The target was an OB domain-containing protein from the TACK group, possibly a single domain of it: MALQVRVSELKRGVKHVVVEGVVRDMGPVKEFQLPEPLEPARYATATLADDSGEIKLTLWNYDMEGVEAGKRIRVEDGYVTSFKGRLQLNVGFTGRVVLLGAT

The starting binder was a nanobody (VHH), numbered here sequentially along its chain: QVQLVESGGGLVQPGGSLRLSCAASGRDVFMGRFYFMAWFRQAPGQGLEAVATIYRSGGSIYYADSVKGRFTISRDNSKNTLYLQMNSLRAEDTAVYYCAALDGTPSPRLYWGQGTLVTVSS

Backbone model:
Amino acid sequence: MALQVRVSELKRGVKHVVVEGVVRDMGPVKEFQLPEPLEPARYATATLADDSGEIKLTLWNYDMEGVEAGKRIRVEDGYVTSFKGRLQLNVGFTGRVVLLGAT
Amino acid sequence: QVQLVESGGGLVQPGGSLRLSCAASGRDVFMGRFYFMAWFRQAPGQGLEAVATIYRSGGSIYYADSVKGRFTISRDNSKNTLYLQMNSLRAEDTAVYYCAALDGTPSPRLYWGQGTLVTVSS
Repeated sequence: MALQVRVSELKRGVKHVVVEGVVRDMGPVKEFQLPEPLEPARYATATLADDSGEIKLTLWNYDMEGVEAGKRIRVEDGYVTSFKGRLQLNVGFTGRVVLLGAT
Repeated sequence: QVQLVESGGGLVQPGGSLRLSCAASGRDVFMGRFYFMAWFRQAPGQGLEAVATIYRSGGSIYYADSVKGRFTISRDNSKNTLYLQMNSLRAEDTAVYYCAALDGTPSPRLYWGQGTLVTVSS
């Protein structure tokens, strides 16, 4: 069961969360090389914000479709890890990114 | 951090079946953290071959042409286990089979198991 939460409520180790917010920025797309003939896996880090705070969000391959600064999105089935001393929101295996429109 | 352990290999006759398992364990491991998981194999004197991959829900399953229709990849999230069902085995399927998993965090790392030997012989 998914639990909708505000960004300020996210803590390391939470799983199966639903988070809505506005994308503030998208970092550069990076590639992770996989053994041939597999295509490289593409990923980027976005900043997701609501009125309670901001969190970095990891996006992979098709998660990035339509995501850009100013878009309102919902992350379904997210989980939170710690990365370089800050919290990172990630999309879980059953999760997805839903585009909700512009702010 | 993440440990992958394959099992289920062995000697089987042509036309036979085997089911390989890959158990994932470690600190903070749950199946949902992997962006994708895969089976690779390496036959004697050959390079590494991708056999089957399974991506996060909403992603695709890939099979090498040489195994399509005969092998099925699947996963059981409650057991943190990836499976490879291998049917209609042929001598050419003889190889060491490796489980692999890609961590879906912003510091991605591909984890590998130790491998399990499958021998298809009369």

All structures and effects on binding were predicted by computation, and none was measured experimentally.

Predicted binding to the target dropped with the CDR3 substitution L102K, so the starting design remained the running best. The leucine had rested against the target's F32 and W60, and lysine reached the same rings. The loop made new contacts with target Y43, Y79 and T81, but the binder's P108 left Y43 and W60. A charged amine was probably a poor match for this aromatic surface.

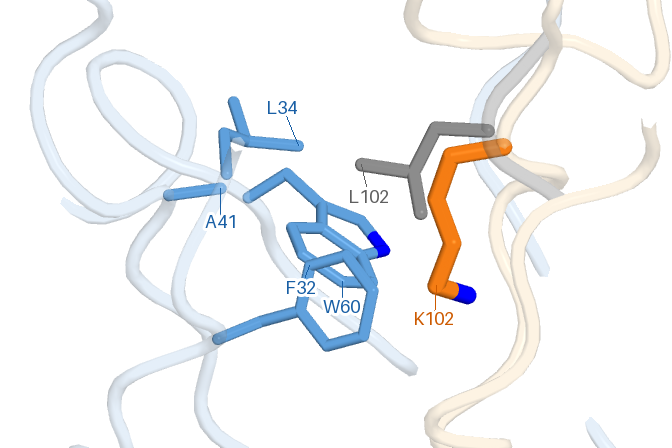
L102K is shown with target F32, L34, A41 and W60, with the old side chain gray, the new one orange and target residues blue. Here and below, any dashes link polar atoms that lie close in one sampled model; the text goes by what most predictions agree on, which may be fewer bonds.

Computationally, the binder carrying G104Y in CDR3 bound comparably to the running best, and glycine was retained. Its backbone had hydrogen-bonded to target W60. Tyrosine instead lay against target Y43, T58, W60 and Q88 and hydrogen-bonded to T45, while the binder's P106 and S107 lost target Q88 and F83, respectively. The gains and losses may have cancelled.

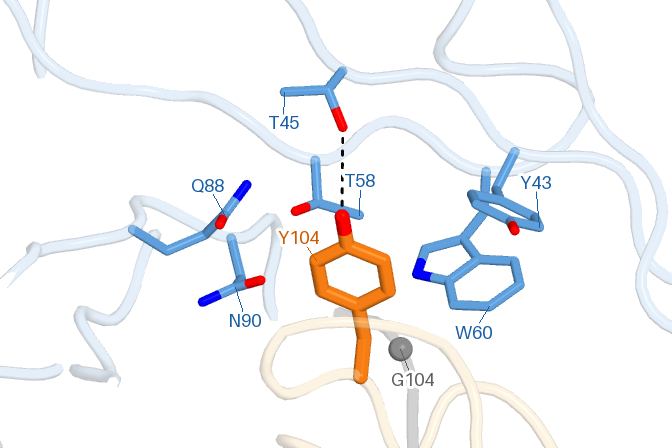
G104Y is shown near target Y43, T45, T58, W60 and Q88, with the old binder laid onto the new pose.

When the binder carried L110R in CDR3, its expected affinity fell, and the substitution was discarded. Leucine had covered the target's F32, L34 and P35. Arginine kept only F32 and added a hydrogen bond to the backbone of target Q33, which apparently did not compensate for the lost nonpolar packing.

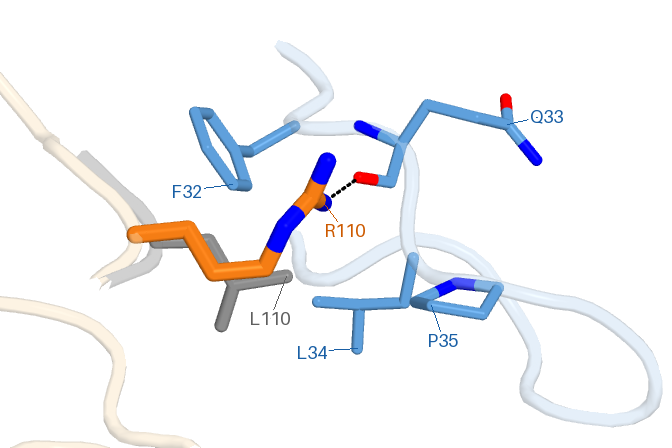
L110R is shown beside target F32, Q33, L34 and P35.

Upon F36A in CDR1, the complex was predicted to form as readily as before, and the running best was unchanged. Phenylalanine had leaned on target L34 and L38, whereas alanine made no lasting contact, and the binder's T53 also lost target L38. These contacts seemed dispensable, perhaps because other binder residues still covered both leucines.

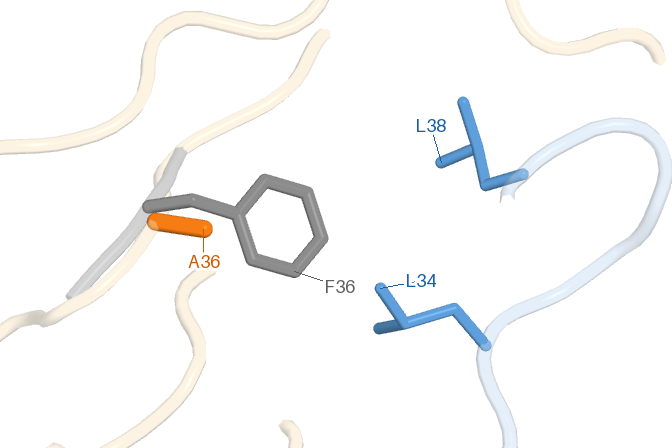
F36A is shown with target L34 and L38.

Per the model, binding after Y55F in CDR2 moved neither up nor down, so tyrosine stayed. It had only grazed target L34 and F93. Phenylalanine, lacking the hydroxyl, settled against L34, but the binder's A50 and Y62 lost target L38. One nonpolar contact appeared to have been traded for others.

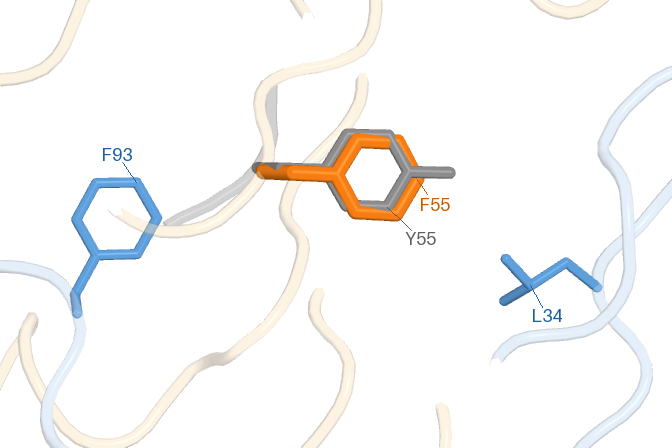
Y55F is shown with target L34 and F93.

In the P108M variant, the modelled association with the target was weaker than in the running best, and the CDR3 proline was kept. Both side chains met target F32, Y43 and W60. Elsewhere, the binder's S107 lost target F83 and its R27 approached the like-charged target R12, although its R56 and T105 gained contacts with target G95 and Y79, respectively. The rigid proline ring may have held the loop in a shape that flexible methionine could not maintain.

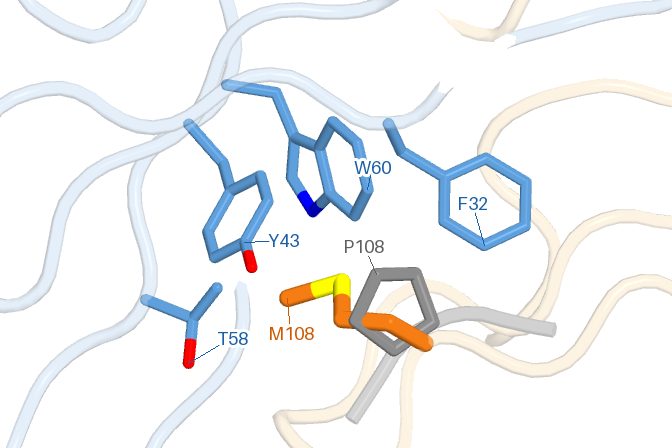
P108M is shown among target F32, Y43, T58 and W60.

Given D28E in CDR1, computed binding stayed level, and the substitution was not adopted. Aspartate had no stable contact in the running best, while the longer glutamate formed a salt bridge with target R12. Such a pair may gain little when water competes for both charges and a flexible side chain must be immobilized.

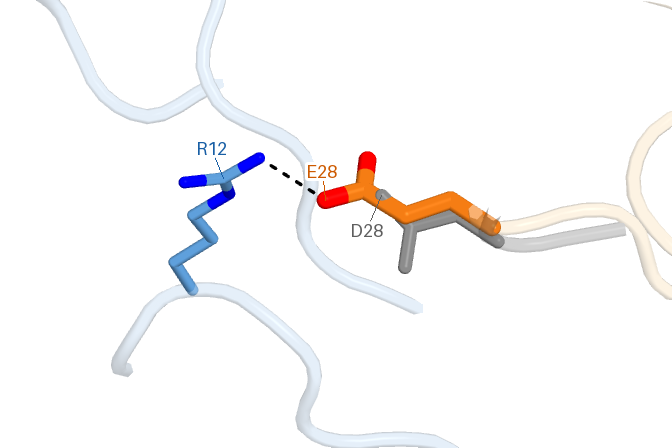
D28E is shown with target R12.

The binder carrying T105S in CDR3 was computed to bind comparably to the running best, which was retained. Threonine had brushed target T58, W60, Y79, T81 and N90, and serine stayed in faint contact with T58, Y79 and N90. The methyl group that distinguishes them seemed to contribute little.

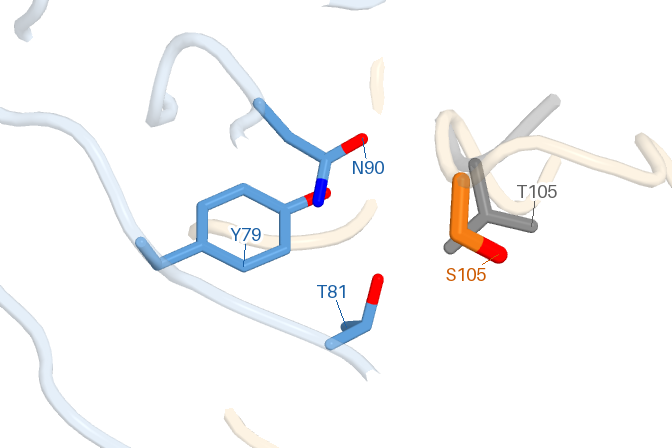
T105S is shown near target Y79, T81 and N90.

With P106A in CDR3, predicted affinity rose, and this variant became the running best. Proline had pressed against target T58, F83 and Q88. Alanine only skimmed target Y43, T45, T58, Q88 and N90, while the binder's neighbouring T105 gained packing against target T81. Removing the ring frees a backbone NH and relaxes the backbone, which may have let the loop settle better on this largely polar stretch of strands.

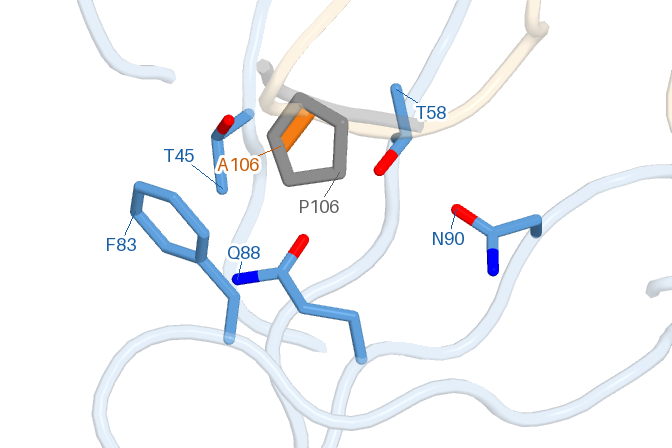
P106A is shown with target T45, T58, F83, Q88 and N90.

Upon Y55E in CDR2, the modelled complex formed more readily, and the substitution was carried forward with P106A. Tyrosine had lightly touched target F93, and glutamate made similarly marginal contact with N61 and F93. The adjacent binder residue I54, however, now packed against target F93. Since phenylalanine at 55 had been neutral, replacing the ring with a charged group may have helped indirectly by repositioning the loop. Glutamate's own contacts did not explain the gain.

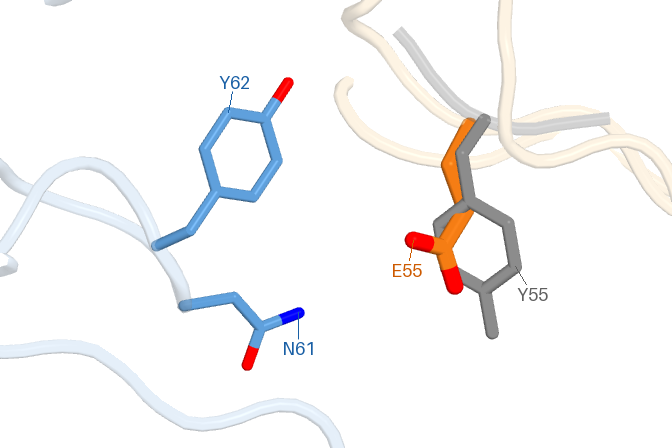
Y55E is shown near target N61 and Y62.

According to the model, binding moved upward after R33M in CDR1, which joined P106A and Y55E in the running best. Both residues lay against target Y79 and hydrogen-bonded to it through the backbone. The binder's T105 and L110 lost target T81 and L34, respectively, so the contacts offered no clear reason for the gain. Possibly an uncharged side chain better suited the tyrosine ring in a region that also held the target's positive K15.

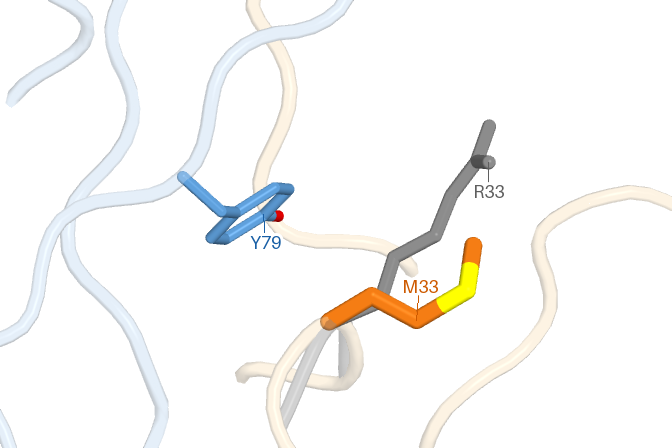
R33M is shown against target Y79.

In the F30I variant, predicted binding was weaker than in the running best, and the CDR1 phenylalanine stayed. Isoleucine still touched target K15 and Y79. However, a salt bridge that the binder's D28 had by then formed with target R12 was lost, as was the packing of binder I54 against target F93, while binder R56 gained target G92. A flat ring may have fitted this site better than a branched aliphatic group.

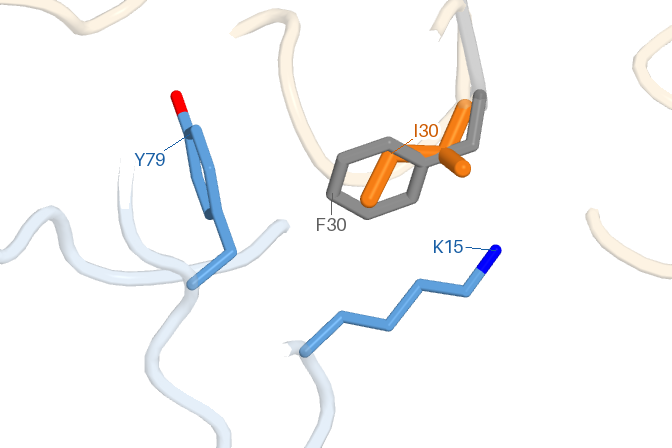
F30I is shown with target K15 and Y79.

Expected binding stayed level given S107N in CDR3, and serine was kept. Asparagine preserved serine's contact with target F83 and added a hydrogen bond to target Q88. That bond may simply have replaced ones that both amides would otherwise make with water.

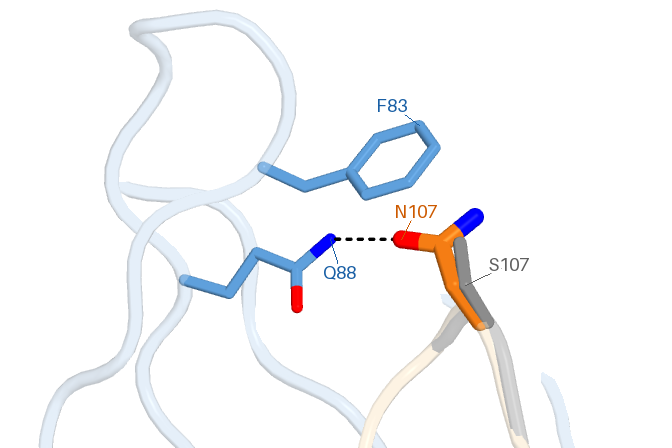
S107N is shown with target F83 and Q88.

Computationally, the binder carrying F30W in CDR1 bound about as well as the running best and did not replace it. Tryptophan kept the contacts with target K15 and Y79 and extended to H16. Together with the isoleucine result, this suggested that an aromatic ring mattered here, but that enlarging it added nothing.

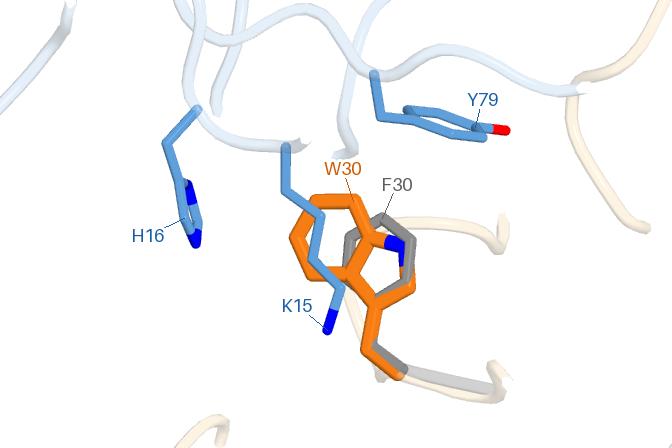
F30W is shown beside target K15, H16 and Y79.

When the binder carried S107V in CDR3, its predicted affinity held steady, and the running best stood. Valine met target F83, as serine had. A more hydrophobic partner for that ring brought no benefit, and the serine hydroxyl appeared unnecessary.

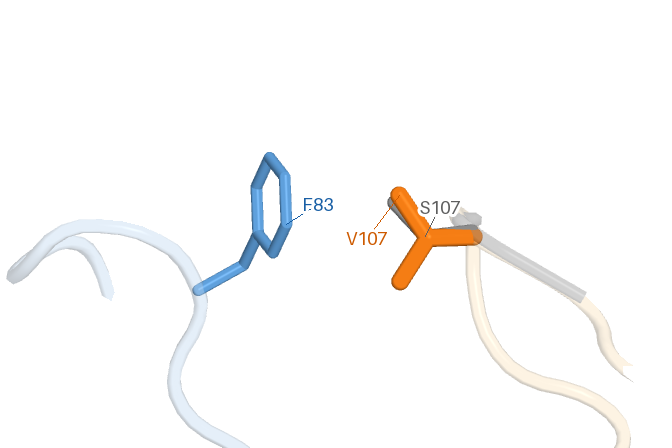
S107V is shown against target F83.

Upon G32W in CDR1, the complex was predicted to form less readily, and the substitution was set aside. Tryptophan preserved glycine's main-chain hydrogen bond with the backbone of target F93 and added contacts with target K15, H16 and Y79. The binder's F30 lost Y79, however, suggesting that the indole competed for a surface that was already well occupied. Glycine's backbone freedom may also have mattered.

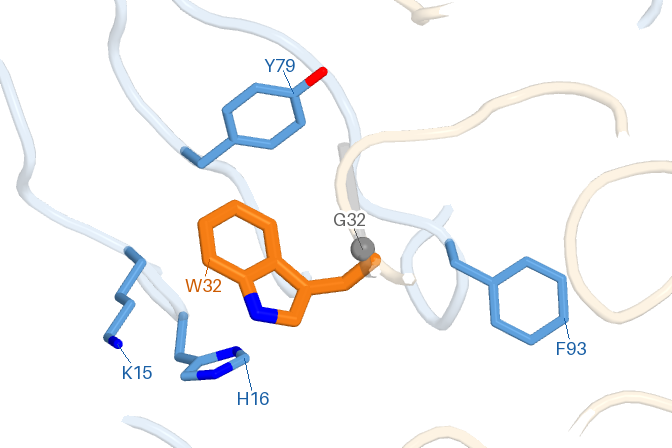
G32W is shown with target K15, H16, Y79 and F93.

Modelled binding after S107Q in CDR3 moved in neither direction, so serine again remained. Glutamine kept the contact with target F83 and, like asparagine, hydrogen-bonded to target Q88. The position seemed indifferent to these changes in length and polarity.

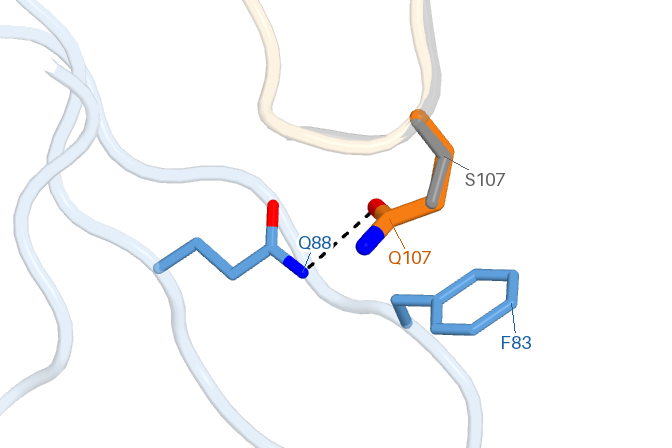
S107Q is shown beside target F83 and Q88.

In the L102W variant, the computed association was far weaker than in the running best, and the CDR3 leucine was retained. Tryptophan reached target L34 and A41 in addition to F32 and W60, and binder R56 and S57 gained contacts with target G92 and F93, respectively. Yet the binder's framework residues F40 and A50 lost target L38, and its L110 lost target F32. The bulky ring probably displaced the surrounding packing. As lysine had also been unfavorable, the site appeared to need both nonpolar character and moderate size.

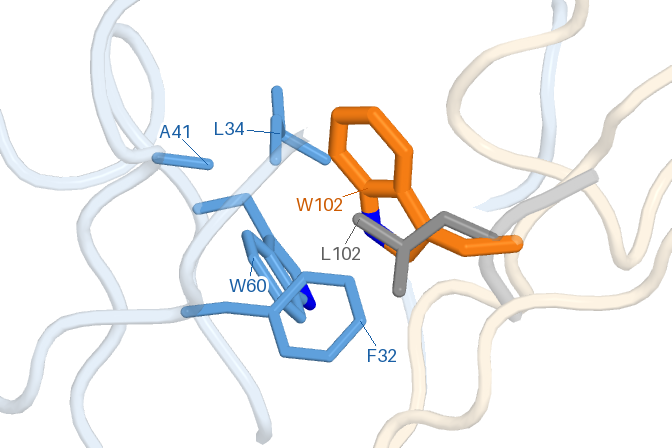
L102W is shown among target F32, L34, A41 and W60.

Given Y35L in CDR1, predicted binding stayed level, and tyrosine was kept. It had rested on target W60 and N61 and hydrogen-bonded to N61, whereas leucine touched only W60. The backbone of binder T105 gained a hydrogen bond to W60 and binder L110 regained target L34, while binder Y62 lost target L38. These adjustments may have offset the loss of N61.

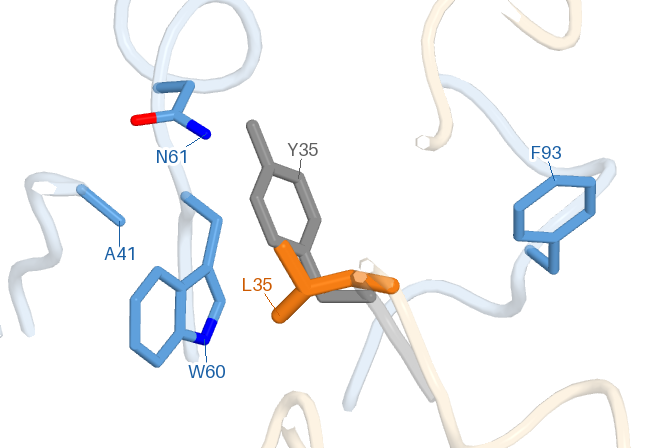
Y35L is shown with target A41, W60, N61 and F93.

The best design overall combined R33M, Y55E and P106A. It was predicted to bind far better than the starting nanobody, and its interface was modelled with confidence.

Its sequence was: QVQLVESGGGLVQPGGSLRLSCAASGRDVFMGMFYFMAWFRQAPGQGLEAVATIERSGGSIYYADSVKGRFTISRDNSKNTLYLQMNSLRAEDTAVYYCAALDGTASPRLYWGQGTLVTVSS

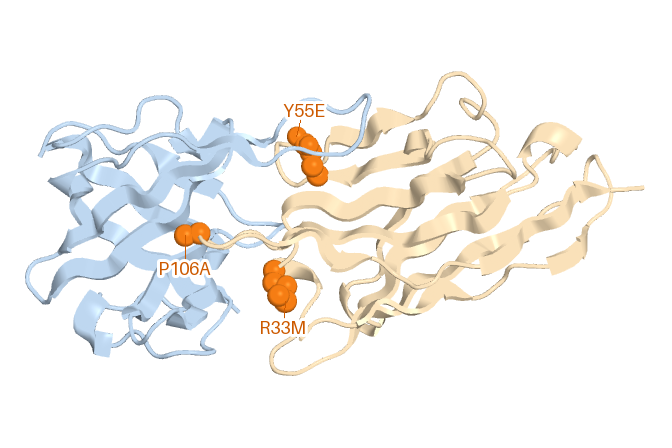
The whole final complex is shown with the target pale blue, the binder pale orange and the side chains that differ from the start as orange spheres.

Taken together, the predictions favored a binder that covered the target's F32, Y43, W60 and P35 with compact nonpolar CDR3 residues: leucine at 102, proline at 108 and leucine at 110. Framework residues F40, A50 and W112 extended this cover over the target loop bearing P35 and L38. Around target K15 and Y79, the predictions favored an aromatic ring at binder position 30 and methionine over arginine at 33, with glycine at 32 bonding to the backbone of target F93. In CDR2, glutamate was preferred to an aromatic ring at 55, and R56 formed a salt bridge with target D63, although that arginine was never varied. At binder position 106, alanine was preferred to proline, and its backbone hydrogen-bonded to target T58 in the final model.

Binder positions 28, 35, 36, 104, 105 and 107 tolerated the substitutions tried, and added side-chain hydrogen bonds or salt bridges among them brought no predicted gain. The predictions argued against positive charge at 102 or 110, tryptophan at 32 or 102, and loss of the ring at 30 or 108. They favored side chains that fitted the target's aromatic surfaces without displacing their neighbours over those that merely touched more of the target.